The target is antibiotic biosynthesis monooxygenase from Flavobacteriaceae.

Target sequence: MIQTQPGIELTVEFTLKPNVLKAFEAILLPHLERVAAEETCITLIANRDPQNETRYMLYERWENQEEFTTVQMKRSYRIPYEEQIKPFEAAPRKVSIWKATFVQTK

Starting minibinder sequence: QEKIKTLDSMEFLYQKDDDDGSGTLVFTLNYTDLNGNSKTVKFTKEVDDDDDDDDIVDFLVRAFAYVFDLMQ

Predicted complex (target, then binder):
């Protein structure tokens, strides 16, 4: 697929407190279902580190960078999510911005 | 057009001061400009009012908008 508008690819890395993975996922996963329903969300993958339960990573692809910032991040359903997720984090959440150089999907 | 050479780190932290829900939102951006100089940008926002929870979202939006302006 070739992007005709500036899209965005990003990773979000969480560092969790010990022994909170189930509680964290109970908040995160229903929220991700809401996010994945957005028309402009191309890809949304949640990942555990199989060797370290305190590391969690999201990979996200969105159709349009400006719409992501001005519409998607302002979705009111993000407010309770951000409040509920804050107590689980032991270190700063790291966000990295990427550019896709090859994409294959079925 | 990009105004940065590299985006080195982009981090969000909530620093909770007490169990009563007060705290500080912290955004830290480290980048290398086109001249090769290292730059740090830091935004903070104190949050302690449970009636204004959109401050977290507005804070995140401000941070991403700042980064995207540097990259465009």
């Amino acid at each position: 697929m070739i992007q005709t508008q500036p899209g965005i690819e990003l990773t979000v890395e969480f560092t969790l407190k010990p022994n909170v993975l189930k509680a964290f996922e109970a908040i995160l996963l229903p929220h991700l279902e809401r996010v994945a329903a957005e028309e402009t969300c191309i890809t949304l993958i949640a990942n555990r580190d199989p060797q370290n339960e305190t590391r969690y990573m999201l990979y996200e692809r969105w159709e349009n960078q400006e719409e992501f910032t001005t519409v998607q991040m302002k979705r009111s359903y993000r407010i309770p999510y951000e409040e509920q997720i804050k107590p689980f984090e032991a270190a700063p959440r790291k966000v990295s911005i990427w550019k896709a150089t090859f994409v294959q999907t079925k | 057009q990009e105004k940065i050479k590299t985006l080195d780190s982009m981090e969000f932290l909530y620093q909770k001061d007490d169990d009563d829900g007060s705290g500080t939102l912290v955004f830290t951006l480290n980048y290398t400009d086109l001249n090769g100089n290292s730059k740090t940008v830091k935004f903070t926002k104190e949050v302690d009012d449970d009636d204004d929870d959109d401050d977290i979202v507005d804070f995140l939006v401000r941070a991403f908008a700042y980064v995207f302006d540097l990259m465009q």

All structures and outcomes here come from computation, and none has been measured.

## Round 1: M10I

Binder M10, on the first strand, rests against target V95 and shares a backbone hydrogen bond with it. The M10I variant is predicted to bind less strongly than the starting design, which remains the template for further substitutions. No reliable pose emerges, so contacts cannot explain the loss.

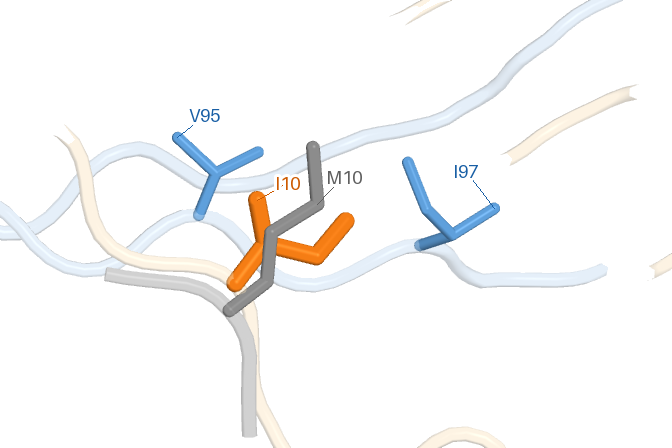
M10I beside target V95 and I97, with the old side chain gray, the new one orange and target residues blue. These views use one predicted model apiece and draw its polar contacts as dashes; the text goes by what most predictions agree on, which may be fewer bonds.

## Round 2: V61I

V61, on the binder's helix, touches target M73 and K74. Against the template, V61I likely loses on binding by a wide margin. The complex cannot be modelled with confidence; possibly there is no room for an extra carbon.

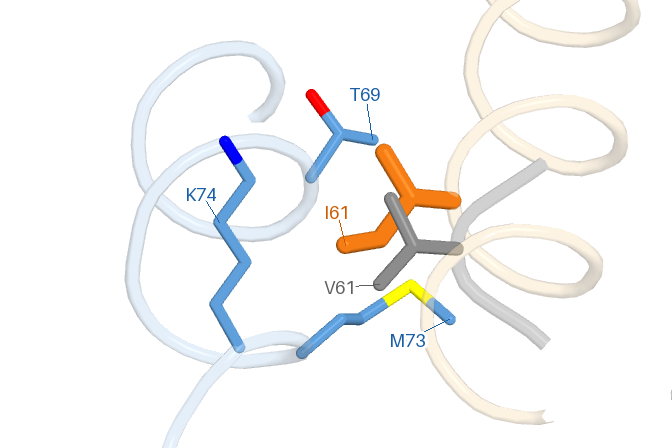
V61I with target T69, M73 and K74.

## Round 3: F68Y

Further along the helix, binder F68 lies against target I8, Q65 and T69. The F68Y variant's predicted engagement with the target fades sharply. Its placement is uncertain, but burying a hydroxyl without a partner could be costly.

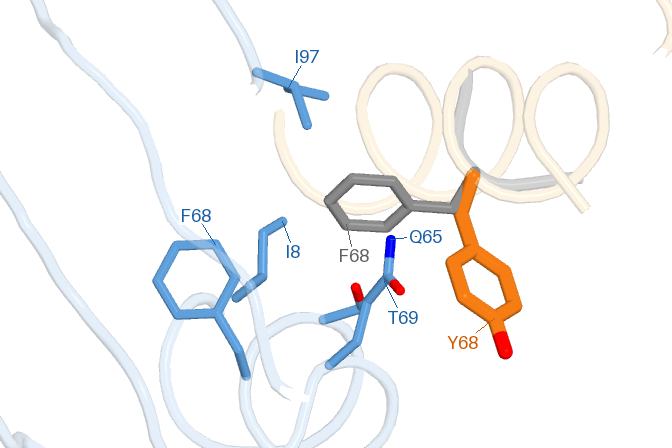
Binder F68Y with target I8, Q65, F68, T69 and I97.

## Round 4: L60Q

The binder's helix sets hydrophobic L60 against charged target E82. After L60Q, the modelled interface is far more stable, and this variant becomes the template. Q60 hydrogen-bonds to E82, while binder I56 loses touch with target E83. An amide probably suits the carboxylate better than leucine, which offers it no hydrogen bond.

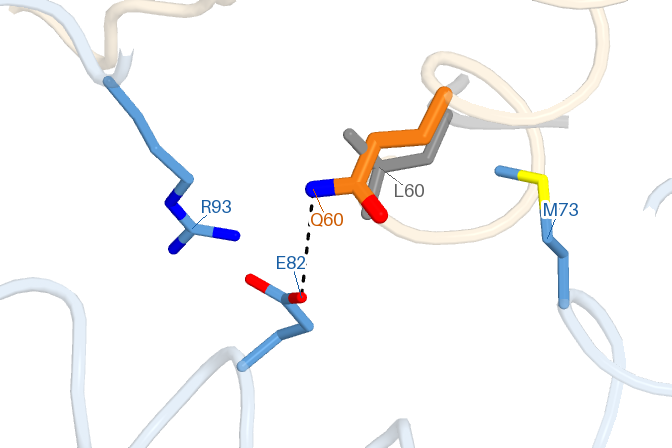
L60Q with target M73, E82 and R93.

## Round 5: Y14H, D53W and F68V

Binder Y14 touches target K86, binder D53 sits near the like charge of target E83, and binder F68 meets target I8 and Q65. With Y14H, D53W and F68V, the binder is expected to grip far more loosely than the template. There is no dependable pose, and no single substitution can be blamed.

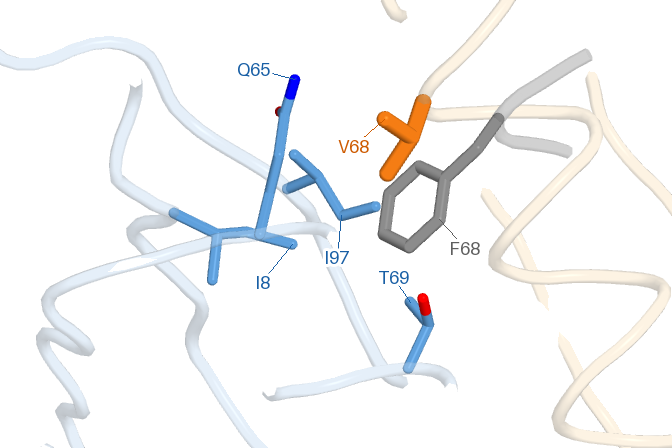
F68V with target I8, Q65, T69 and I97.

## Round 6: M10F

In this template, binder M10 touches target V95 and I97. The M10F variant is predicted to bind much less strongly. Its docking is unresolved, though a rigid ring may be too bulky where the binder and target strands pair.

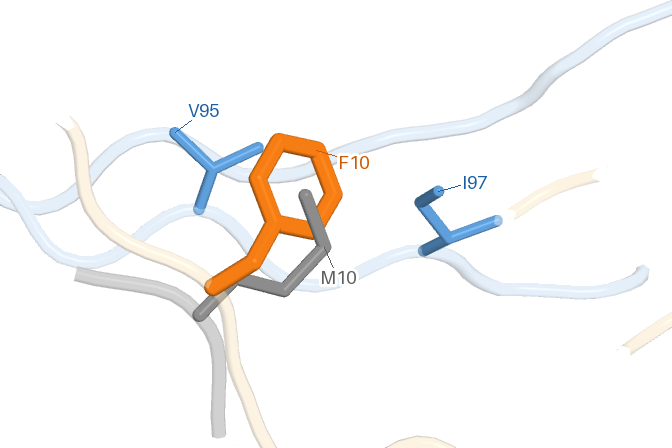
M10F with target V95 and I97.

## Round 7: D54K

D54, early in the binder's helix, only grazes target I79. Against the template, D54K likely ties on predicted binding and is set aside. K54 does settle against I79, but the added contact apparently brings little.

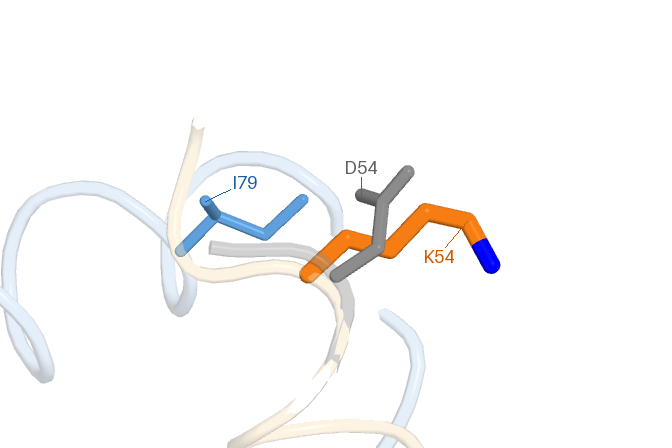
D54K with target I79.

## Round 8: M10I, D53G and D54K

Binder M10 contacts target V95 and I97, while binder D53 and D54 lie near target E83 and I79, respectively. With M10I, D53G and D54K together, predicted engagement intensifies, and all three enter the template.

I10 keeps methionine's contacts, G53 brushes target I79, E82 and E83, and K54 leans on I79. Binder I56 parts from target K86. Relief of repulsion between D53 and E83 is a plausible reason, since D54K alone ties and M10I alone loses in the starting design. D53G is never tested alone, however, so the gain belongs to the combination.

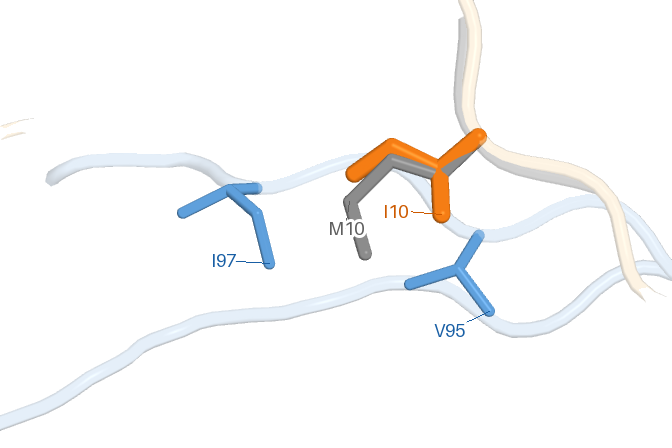
M10I with target V95 and I97.

## Round 9: E11N

E11, on the binder's first strand, rests on target P92. After E11N, the modelled interface is about as stable as before, and the template stands. N11 also touches P92, suggesting that this contact needs no charge.

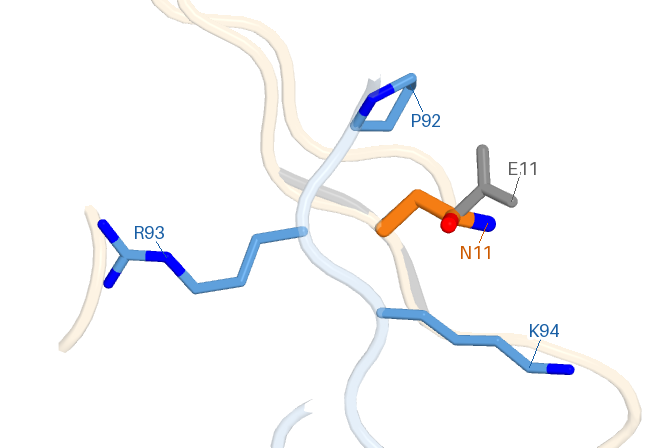
E11N with target P92, R93 and K94.

## Round 10: D52Y

Binder D52, near the start of the helix, forms a salt bridge with target K86 and a backbone hydrogen bond to target E83, whose like charge is close by. With D52Y, the expected grip roughly matches the template's, so D52 stays. Y52 lies against both residues; binder Q60 gains a hydrogen bond to target R93, and binder F64 reaches target L10. New contacts and reduced repulsion may offset the lost polar bonds.

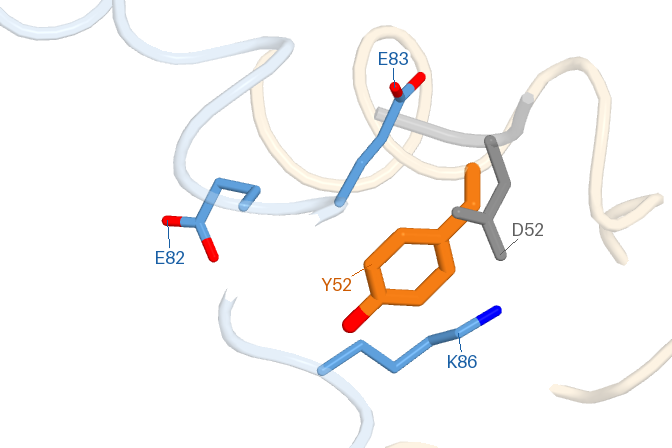
D52Y with target E82, E83 and K86.

## Round 11: D50V

D50, in a binder loop, hardly reaches target E83. The D50V variant is predicted to bind far less strongly than the template. V50 meets target K86, whose salt bridge with binder D52 gives way to one with binder D51. The cost may come from rearranging this acidic stretch.

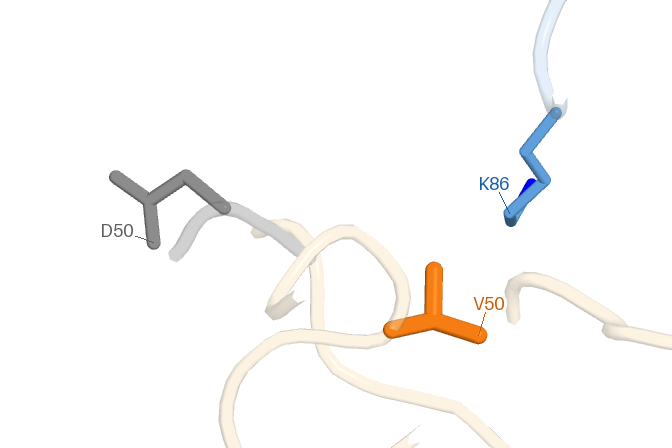
D50V with target K86, the old binder overlaid on the new pose.

## Round 12: I10W

Binder I10 touches target V95 and I97 and bonds to V95's backbone. Against the template, I10W loses heavily on predicted binding. W10 retains those contacts, but binder L7 and M71 both leave I97, and binder F68 shifts from target T69 to I97. The large indole probably crowds its neighbors out of place.

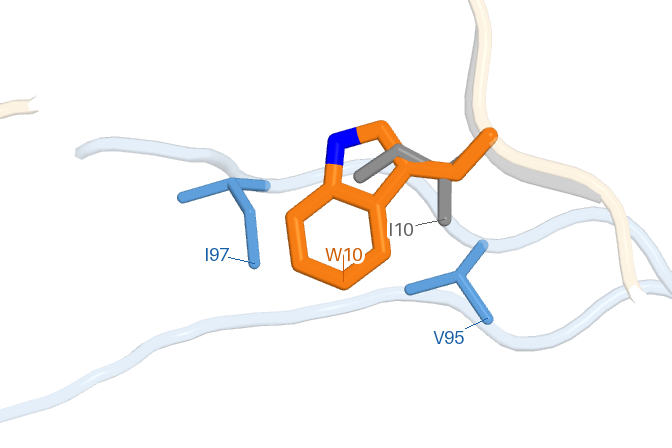
I10W with target V95 and I97.

## Round 13: D52S

Binder D52 still bridges to target K86 while sitting close to acidic target E83. The D52S variant's computed engagement strengthens, making it the template. S52 keeps the backbone hydrogen bond to E83 and adds side-chain hydrogen bonds to E83 and K86. Serine seems to remove the repulsion while preserving polar bonding, which tyrosine gives up.

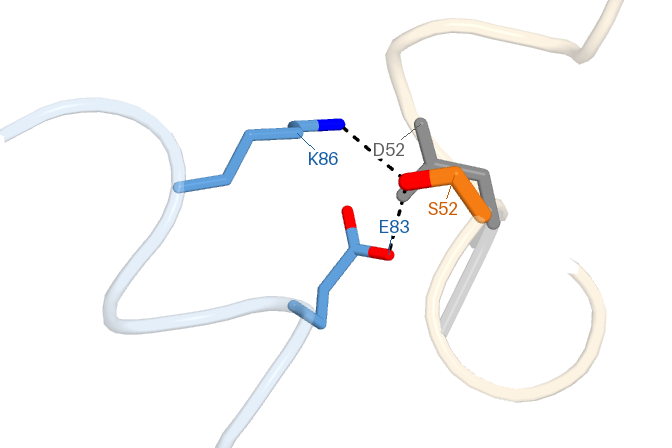
D52S with target E83 and K86.

## Round 14: Y14R

Y14, on the binder's first strand, lies against target K86. After Y14R, the modelled interface is less stable than the template's. R14 still touches K86, and binder F68 gains target I97. A positive charge is presumably a poorer neighbor for lysine than an aromatic ring.

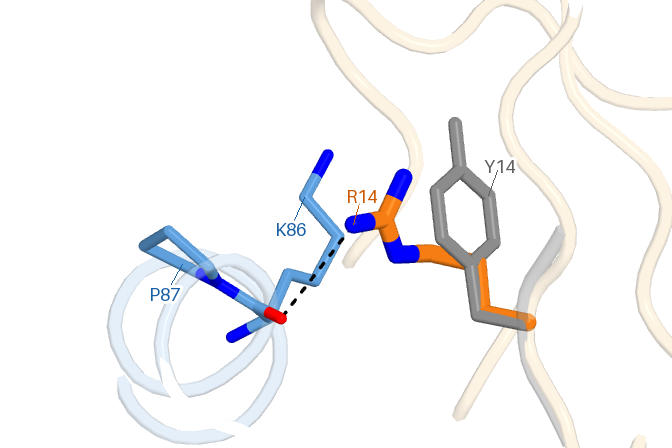
Y14R with target K86 and P87.

## Round 15: Y14L

The same binder tyrosine, resting on target K86, becomes leucine. With Y14L, the binder is expected to hold more loosely than the template. L14 maintains the contact, but binder D49 loses its salt bridge and backbone hydrogen bond to K86. Since neutral leucine also loses, tyrosine's ring may help position that lysine.

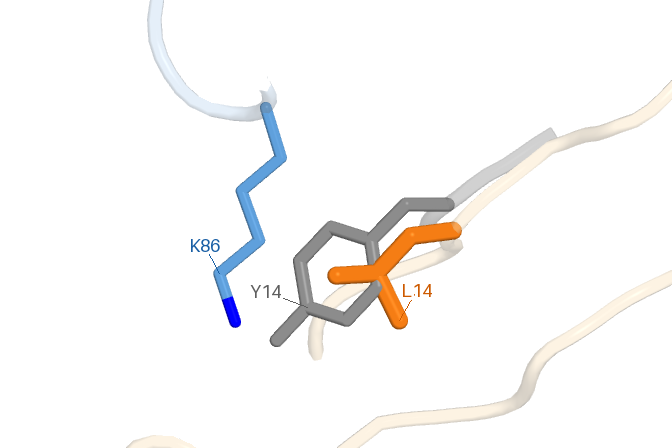
Y14L with target K86.

## Round 16: L13G, Y14R and A63N

Binder L13 and Y14 touch target P92 and K86, respectively; A63, on the binder's helix, has no lasting target contact. The variant carrying L13G, Y14R and A63N is predicted to bind less strongly than the template.

G13 scarcely meets P92, R14 puts like charge near K86, and N63 stays off the interface. Binder E11 loses target P92 and binder F64 loses target F68, although contacts form elsewhere. Y14R loses alone and may be explanation enough; the other effects cannot be separated.

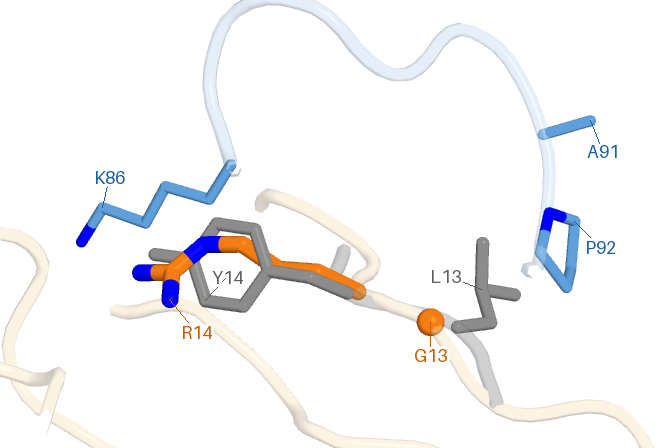
Y14R and L13G with target K86, A91 and P92.

## Round 17: L34K, V61A and F64L

Binder L34 sits in a loop without steady target contact. Binder V61 touches target M73 and K74, and binder F64 touches target F68, M73 and V95. Together, L34K, V61A and F64L likely tie on predicted binding, leaving the template unchanged.

K34 remains unengaged, A61 keeps valine's partners, and L64 loses V95. Binder V57 gains target K74 and E82, and binder F68 gains target I97, so repacking may compensate for the smaller side chains.

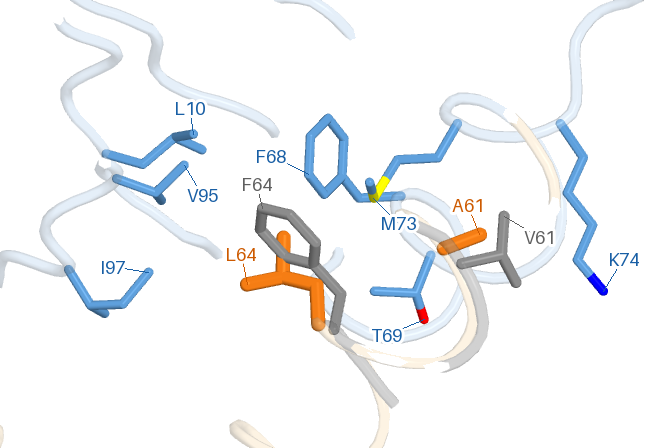
F64L and V61A with target L10, F68, T69, M73, K74, V95 and I97.

## Round 18: I10E, E11A and F68Y

Binder I10 contacts target V95 and I97, binder E11 meets target P92 and K94, and binder F68 touches target I8, Q65 and T69. With I10E, E11A and F68Y, predicted engagement falls far below the template's.

E10 touches target S96 and I97 but loses the backbone bond to V95, which A11 only skims. Y68 meets Q65 and hydrogen-bonds to target E66. The binder appears to slip out of its strand pairing. Charge on a hydrophobic patch may contribute, though F68Y alone is already very damaging in the starting design.

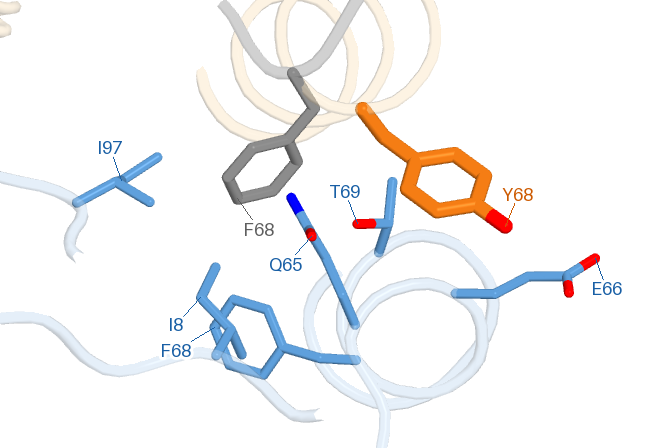
Binder F68Y with target I8, Q65, E66, F68, T69 and I97.

## Round 19: D50K

Binder loop residue D50 makes only glancing contact with target E83. After D50K, the modelled interface is about as stable as before, and the template is kept. K50 is just as peripheral, which may explain why reversing the charge matters so little.

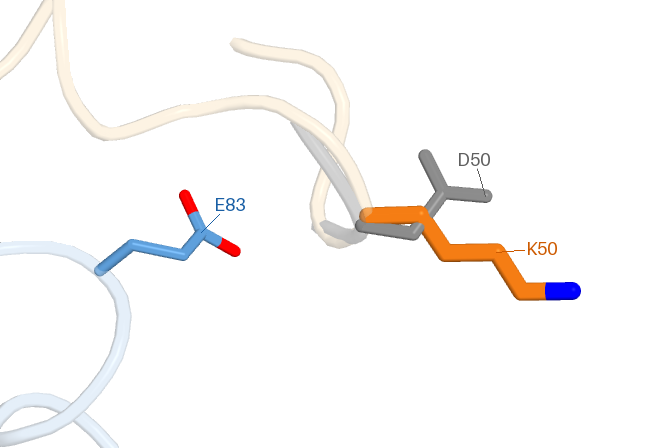
D50K with target E83.

## What the predictions favor

The best design carries M10I, D52S, D53G, D54K and L60Q. Its interface is modelled with confidence, and it is predicted to bind far better than the starting design.

Final sequence: QEKIKTLDSIEFLYQKDDDDGSGTLVFTLNYTDLNGNSKTVKFTKEVDDDDSGKDIVDFQVRAFAYVFDLMQ

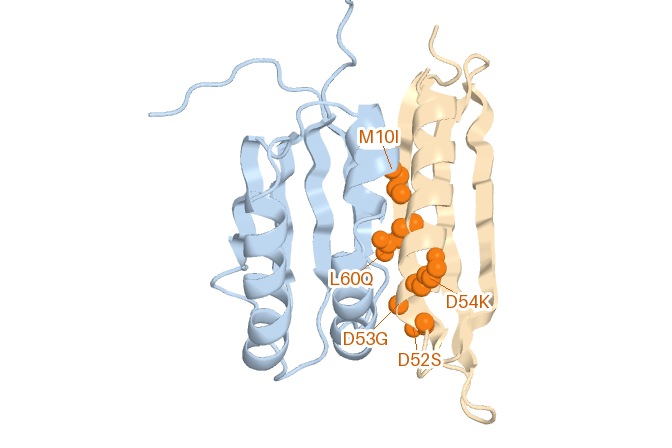
The final complex, with the target pale blue, the binder pale orange and side chains that differ from the start as orange spheres.

The predictions favor a binder strand paired to target V95 and R93 through the backbones of positions 10 and 12, with binder L7, I10 and M71 covering target I97. Position 10 suits a medium-sized hydrophobic residue, though isoleucine succeeds only in combination. On the helix, binder V61, F64 and F68 cover the patch around target M73, F68 and I8. Smaller hydrophobic residues at 61 and 64 are tolerated in the one combination tested.

Near target E82 and E83, the favored binder residues are neutral: serine at 52, glycine at 53 as part of a combination, and glutamine at 60. L60Q brings the largest predicted gain, although its hydrogen bond is not a steady feature of the final model. Target K86 is best served by binder Y14 alongside D49 and S52.

The predictions argue against aromatic bulk at binder position 10, arginine or leucine at 14, valine at 50, isoleucine at 61 and tyrosine at 68.